Client: The target is a bacterial DUF4440 domain-containing protein: MMKTRVLVCLLWLVGSLAHAQNSAASAQASESLLIALENGWNQAQLHHDSKALDGLVADTFISTDNDGTFMTKAQFLADNADRSYAPSLMTNSDERIFLYGNVAVVAGIYHAKGLNKGKPFDHYGRFTDTWAYLNGKWLCVATHTSALKKKP

The starting design is a 70-residue minibinder: VSDSSDSINGVSEAAIRRYIAILRAGGQNDVDTLLRLVRGQVDEHAEKHPEDATLSDDEVDARILALIRA

Here is the predicted structure of the unmutated complex.
Amino acid sequence: MMKTRVLVCLLWLVGSLAHAQNSAASAQASESLLIALENGWNQAQLHHDSKALDGLVADTFISTDNDGTFMTKAQFLADNADRSYAPSLMTNSDERIFLYGNVAVVAGIYHAKGLNKGKPFDHYGRFTDTWAYLNGKWLCVATHTSALKKKP
Amino acid sequence: VSDSSDSINGVSEAAIRRYIAILRAGGQNDVDTLLRLVRGQVDEHAEKHPEDATLSDDEVDARILALIRA
Repeated sequence: MMKTRVLVCLLWLVGSLAHAQNSAASAQASESLLIALENGWNQAQLHHDSKALDGLVADTFISTDNDGTFMTKAQFLADNADRSYAPSLMTNSDERIFLYGNVAVVAGIYHAKGLNKGKPFDHYGRFTDTWAYLNGKWLCVATHTSALKKKP
Repeated sequence: VSDSSDSINGVSEAAIRRYIAILRAGGQNDVDTLLRLVRGQVDEHAEKHPEDATLSDDEVDARILALIRA
């Protein structure tokens, strides 16, 4: 066997195996990571921890809602600090994760309940979050939320 | 007995180590950010299971920081 052919075959086989293993490990780690980040997001909102939330979203982050509300990152963090919205529960379910290399989309159902300006609320919504790997860190670049008309 | 050495307010140290490792793999390496995110998970459990919340805030922070630095 020629040394050049052996090196090419070994590099190709090692590259293919390493790529397949890295893709499988990366996909699993990326899915677990995105679930962990979404859970961290809910905790930051539940406790009005805008410093934690700042660490989860990109500088270019935008938020849109089903009523046409649009927020920049600064507006979103300021809104999170407003304690007149006082959730006692924020959980996600039915998460679907779609990986596109350095971009990911997470869609799911959120359940939020608590007090808003002293009035009880209990609602479900659909979220769609776009995450990007930016300068060595996964950060949310966009969120959209819409209310569910019926409990899931 | 083994629960106090293997858990922080009812959350296993193994689960916390895994959560930290997952966050680090995604580029979350700032110690304060890691502490805040881990506290969120531990505090959520304590809110649901107050019988497990046996440590002071300072003790919880110290134990989580030890896992972050490990």

Where do they meet?

Consultant: On a mostly helical target surface running from S32 to L56, plus strand residues including K137 and W138. Binder helix 1 lies against target S32, L33 and A36, and its G26 forms a backbone-to-backbone hydrogen bond with target W138. Helix 2 reaches target Q43, H47 and L56, and its R36 makes a salt bridge with target D49. Every structure and binding outcome here comes from computation, not experiment.

Client: What does I22L in helix 1 do?

Consultant: It is predicted to strengthen binding greatly. I22 rests against target S32 and L33, whereas leucine meets S32 and A36. Hydrogen bonds also appear from binder Y19 and Q41 to the backbones of target G40 and N39, respectively. Moving the side chain's branch outward may let the helices seat better. This mutant becomes the parent sequence.

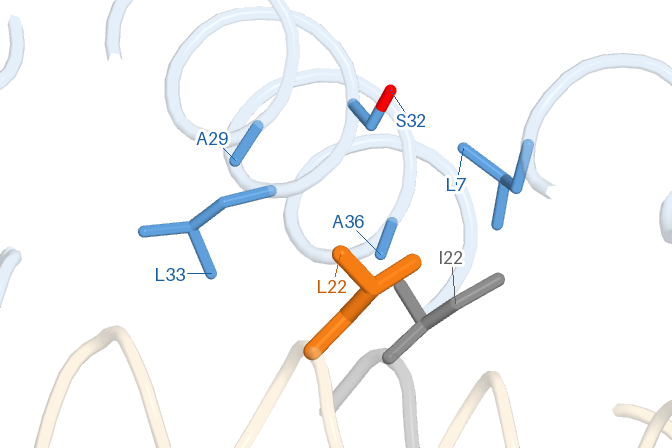
I22L near target S32, L33 and A36, with the old side chain gray, the new one orange and target residues blue. These views use one predicted model apiece and draw its polar contacts as dashes; only those that persist from model to model count as bonds in the text.

Client: And Q28F, in the loop between the helices?

Consultant: That swap is expected to hurt badly. Glutamine touches target K137 and hydrogen bonds to the G55 backbone. Phenylalanine adds target L37, L56 and W138 but gives up that bond. The binder shifts and loses the contacts gained with I22L, so fitting the ring seems costly in this parent sequence.

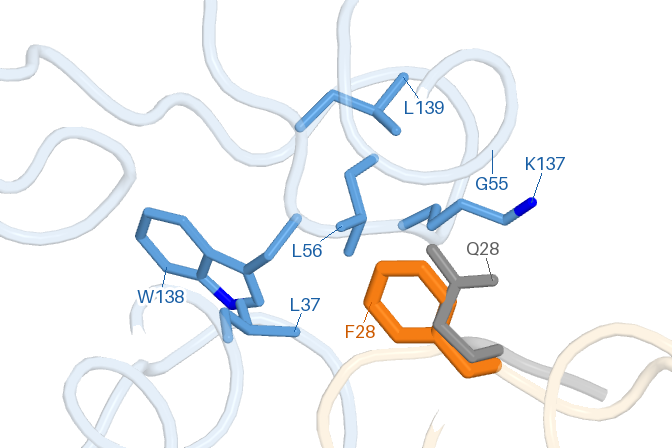
Q28F among target L37, G55, L56, K137 and W138.

Client: How about L37Y in helix 2?

Consultant: Predicted binding weakens sharply. Leucine lies against target G40 and L56; tyrosine trades L56 for A52, hydrogen bonding to its backbone. Despite some new packing elsewhere, binder Y19 loses its bond to target G40, and binder L22 and Q28 leave target A36 and K137. The larger ring probably disturbs the fit.

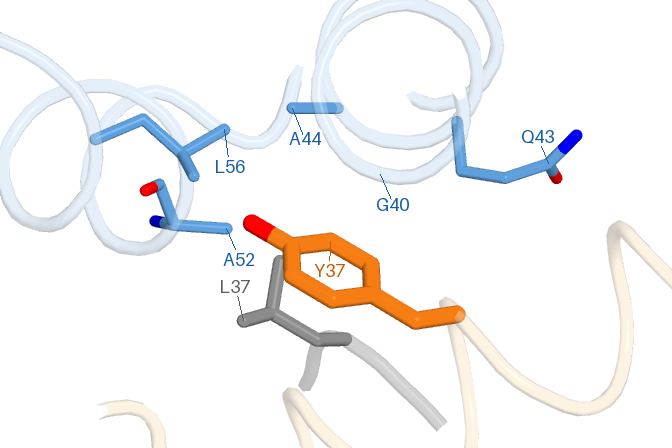
Binder L37Y beside target G40, A52 and L56.

Client: What if A15I in helix 1 comes with D43E in helix 2?

Consultant: The pair is predicted to weaken binding. Position 15 has no lasting target contact either way. Glutamate leans on target H47, which aspartate only grazes, so the contacts don't explain the loss.

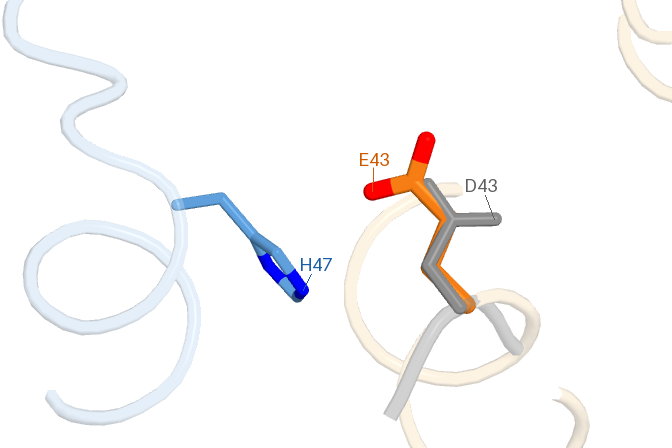
D43E next to target H47.

Client: What about D32L in helix 2?

Consultant: It is expected to hurt considerably. Aspartate brushes target K51, while leucine finds no steady partner. Binder L22 and T33 gain packing, but binder Q28 loses target K137 and binder R36 leaves target K51. The acid may help offset the positive charges gathered there.

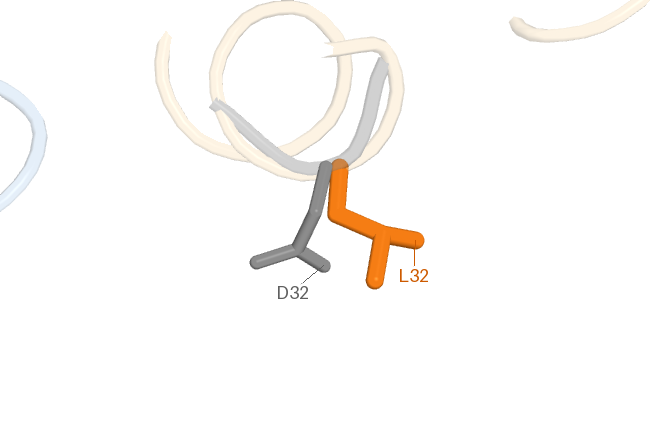
D32L, with the old binder laid onto the new pose.

Client: Y19M and L22R together, in helix 1?

Consultant: This mutant is predicted to bind far more weakly. It has no reliable placement, so its contacts are unknown. Y19 had hydrogen bonded to the backbones of target A36 and G40, and L22 had sat against S32 and A36. Losing the hydroxyl or burying a charge could each be responsible.

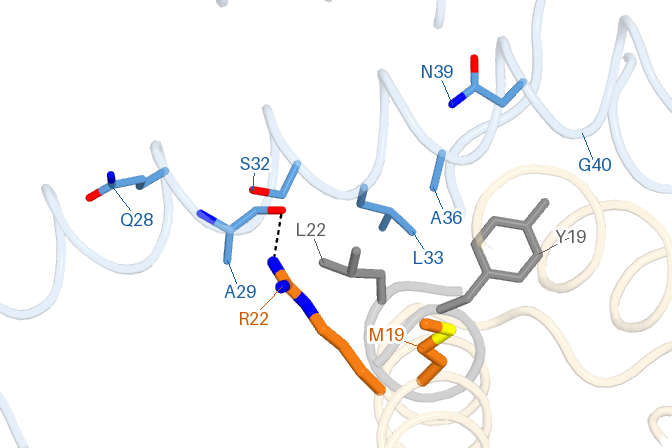
Y19M and L22R near target S32, A36 and G40.

Client: And R18I with Y19F, on the same helix?

Consultant: A large loss of binding is predicted, and the binder's position becomes uncertain. R18 has no regular target partner. Phenylalanine keeps the ring of Y19 but lacks the hydroxyl that bonds to the target backbone, a plausible cause that the paired swaps cannot establish.

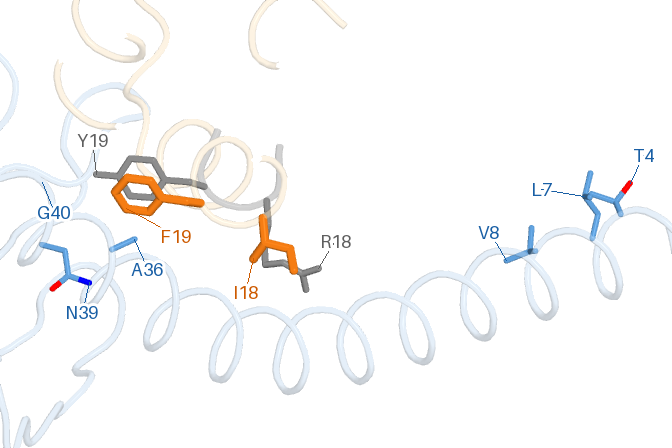
R18I and Y19F with target L7, A36, N39 and G40.

Client: How do G40V and K48L in helix 2 fare?

Consultant: They are expected to hurt severely. Binder G40 only skims target Q43 and H47, and binder K48 skims target T91. No dependable arrangement emerges for the mutant. Valine's branch close to the backbone might fit poorly, but such faint contacts settle little.

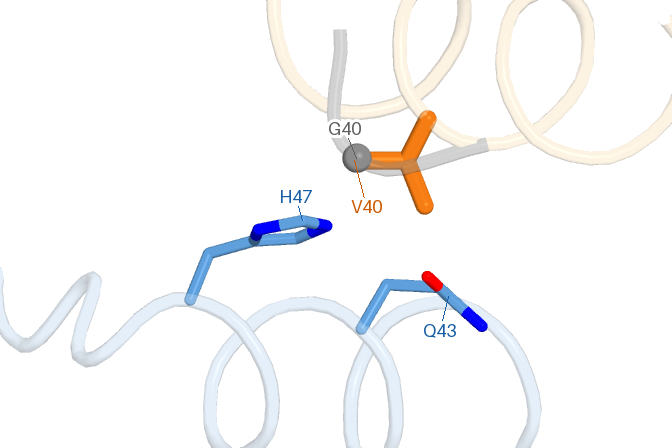
Binder G40V facing target Q43 and H47.

Client: What of A15L in helix 1 with E44Q in helix 2?

Consultant: Predicted binding is about unchanged, and the parent sequence stays. Position 15 remains without a steady contact. Glutamine still rests on target Q43 but loses glutamate's hydrogen bond to it and the contact with target L46, suggesting that neither is essential.

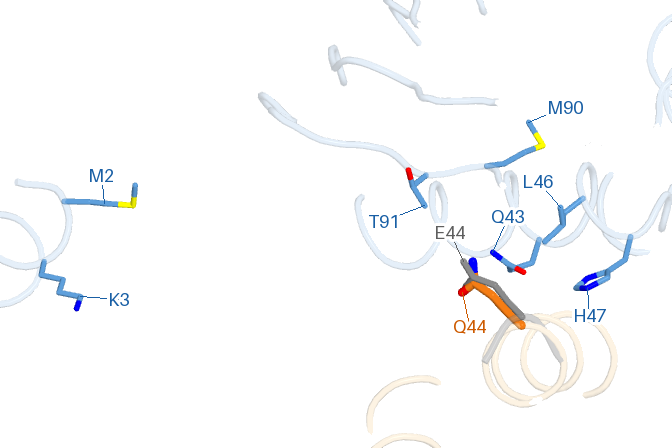
E44Q beside target Q43 and L46.

Client: And E44D with K48M, both in helix 2?

Consultant: These swaps are predicted to weaken binding substantially. The shorter aspartate scarcely reaches target Q43 and L46, and methionine drops lysine's faint contact with target T91. Hydrogen bonds from binder Q41 to target N39 and binder E47 to target H47 also vanish. Since glutamine is tolerated, reach may matter more than charge at 44, although K48M could contribute.

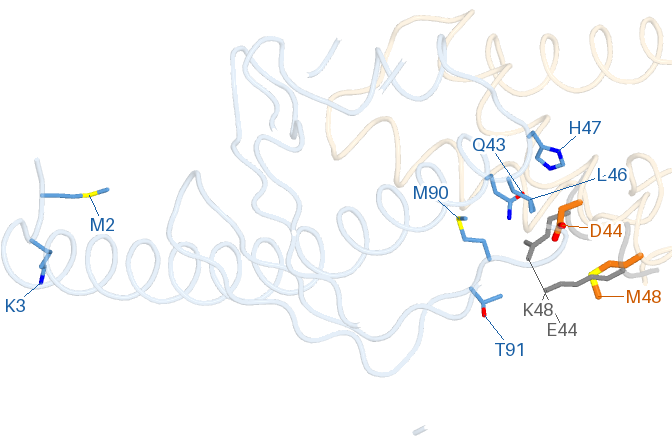
E44D and K48M near target Q43, L46, H47 and T91.

Client: What does K48A do alone?

Consultant: It is expected to hurt. Only the glancing contact with target T91 disappears, which hardly explains the result. Lysine's length or charge may contribute indirectly, so its removal could also account for part of the losses with K48L and K48M.

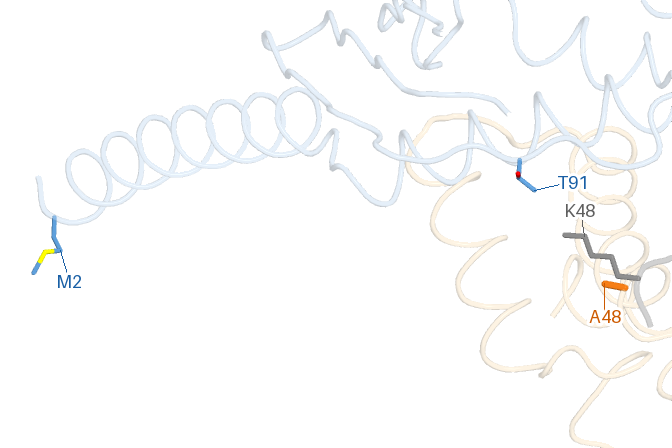
K48A with target M2 and T91.

Client: D32G plus E47N, also in helix 2?

Consultant: Weaker binding is predicted. Glycine loses the light touch on target K51, and asparagine exchanges glutamate's hydrogen bond to target H47 for a marginal contact with S88. Either could matter, as could glycine's tendency to loosen helices.

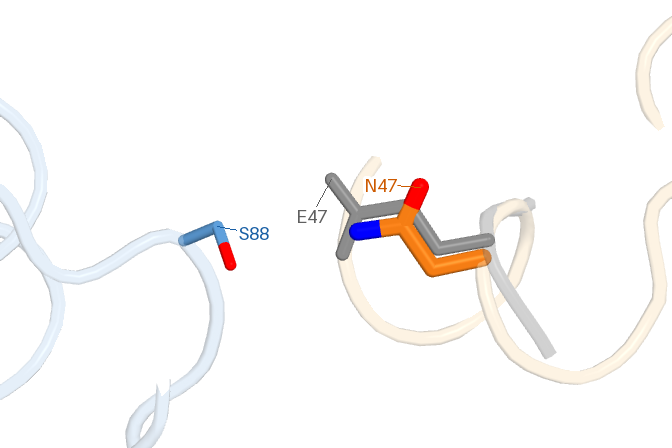
E47N near target S88, with the old binder laid onto the new pose.

Client: What happens with L22W in helix 1?

Consultant: That is predicted to weaken binding greatly. Leucine fits against target S32 and A36, whereas the tryptophan mutant cannot be placed with confidence. The spot probably lacks room for so large a ring.

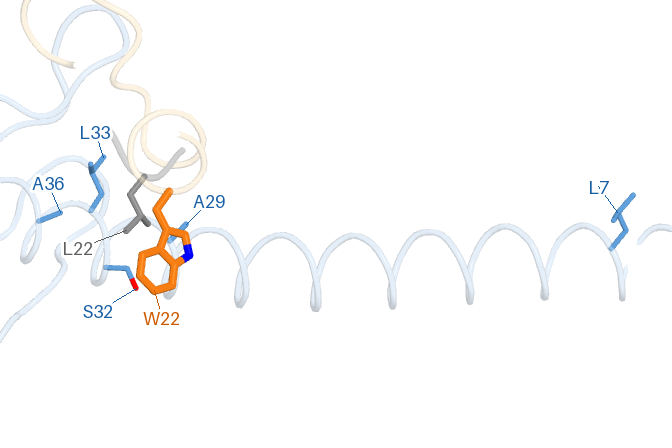
L22W beside target S32, L33 and A36.

Client: How about L23E in helix 1 with D32E in helix 2?

Consultant: Together they are expected to hurt badly, and no trustworthy bound structure results. Binder L23 lies at the edge of target L33 and L37, a greasy neighborhood that may reject a charge. Lengthening binder D32 near target K51 might also cost something.

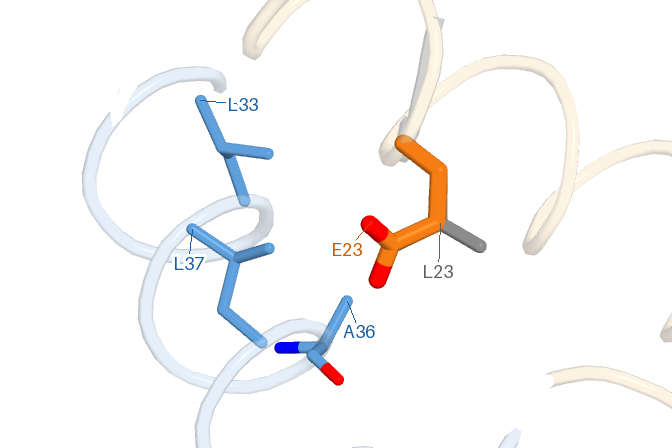
L23E near target L33, A36 and L37, with the mutant laid onto the earlier design's pose.

Client: And G40F with D43L in helix 2?

Consultant: This pair is predicted to strengthen binding. Where glycine hardly reached the target, phenylalanine spreads across its Q43, A44, H47, D49 and A52. Binder L43, like the aspartate, just grazes target H47. The binder shifts: its L22 regains target L33, while its Y19 loses its hold on target A36 and G40. The ring's broad packing likely outweighs that loss, though neither swap is seen alone. Both enter the parent sequence.

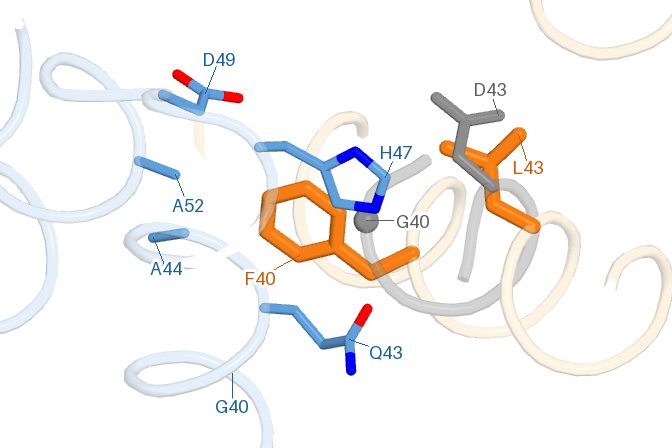
Binder G40F and D43L with target Q43, A44, H47, D49 and A52.

Client: What about N9G in a loop and R18E in helix 1?

Consultant: They are expected to make no real difference. Neither position holds a steady target contact before or after, which may be why even a charge reversal is tolerated. Neither swap is kept.

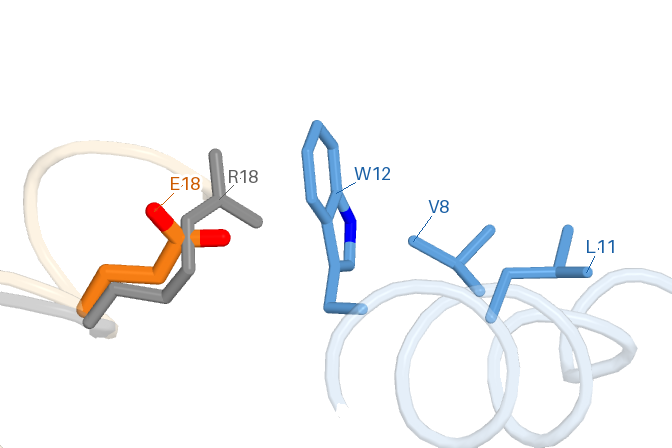
R18E with target V8, L11 and W12.

Client: A25S in helix 1, with Q28Y in the following loop?

Consultant: The combination is expected to help, and it becomes the parent sequence. Serine adds only a faint touch on target S26. Tyrosine replaces glutamine's bond to the target G55 backbone with one to the W138 backbone, and nestles against target L37, L56, K137 and W138. Phenylalanine reached those same residues, so the hydroxyl may make the difference, but A25S and the changed parent sequence cloud that comparison.

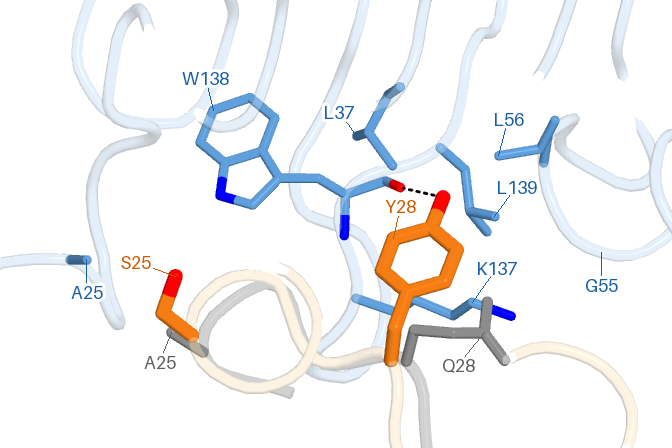
Binder A25S and Q28Y with target L37, L56, K137 and W138.

Client: What does Y28R in that loop do alongside D32E in helix 2?

Consultant: The mutant is predicted to bind much more weakly. Arginine hydrogen bonds to the backbones of target G55 and W138, but of tyrosine's packing partners it keeps only L37. Binder L37 also leaves target L56, and binder R36 loses packing against target D49. Position 32 still brushes target K51. Polar bonds seem a poor substitute for the ring, although D32E may share the blame.

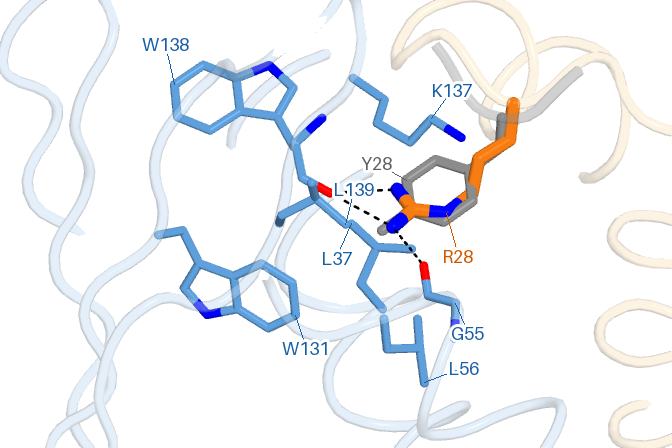
Y28R among target L37, G55, L56 and W138.

Client: Which design comes out best overall?

Consultant: The one carrying I22L, A25S, Q28Y, G40F and D43L, which has a confidently modelled interface and is predicted to bind far more strongly than the start: VSDSSDSINGVSEAAIRRYIALLRSGGYNDVDTLLRLVRFQVLEHAEKHPEDATLSDDEVDARILALIRA

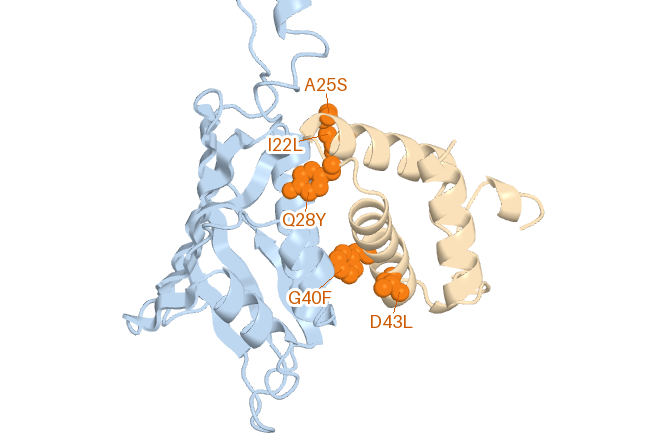
The final complex, with the target pale blue, the binder pale orange and side chains that differ from the start as orange spheres.

Client: So what does this target want from a binder?

Consultant: The predictions favor well-fitted nonpolar side chains supported by polar anchors. Binder position 22 suits leucine, against target S32 and L33. Position 40 suits phenylalanine, spanning target Q43 to A52. With that ring present, position 28 suits tyrosine, which covers the patch around target L37 and L56 and bonds to the W138 backbone. Both aromatics arrived with companion swaps, so their credit is inferred. Completing the interface, binder L37 rests on target L56, binder G26 pairs with the target W138 backbone, binder R36 forms a salt bridge with target D49, and binder Q41 hydrogen bonds to target N39.

On the binder, the predictions disfavor bulky rings at 22 or 37, leucine at 32, alanine at 48 and, at least in the earlier parent sequence, phenylalanine at 28. Paired swaps also caution against charges at 22, 23 or 28 and shorter side chains at 44 or 47. Above all, they favor swaps that suit the whole interface, since added local contact can cost more elsewhere than it gains.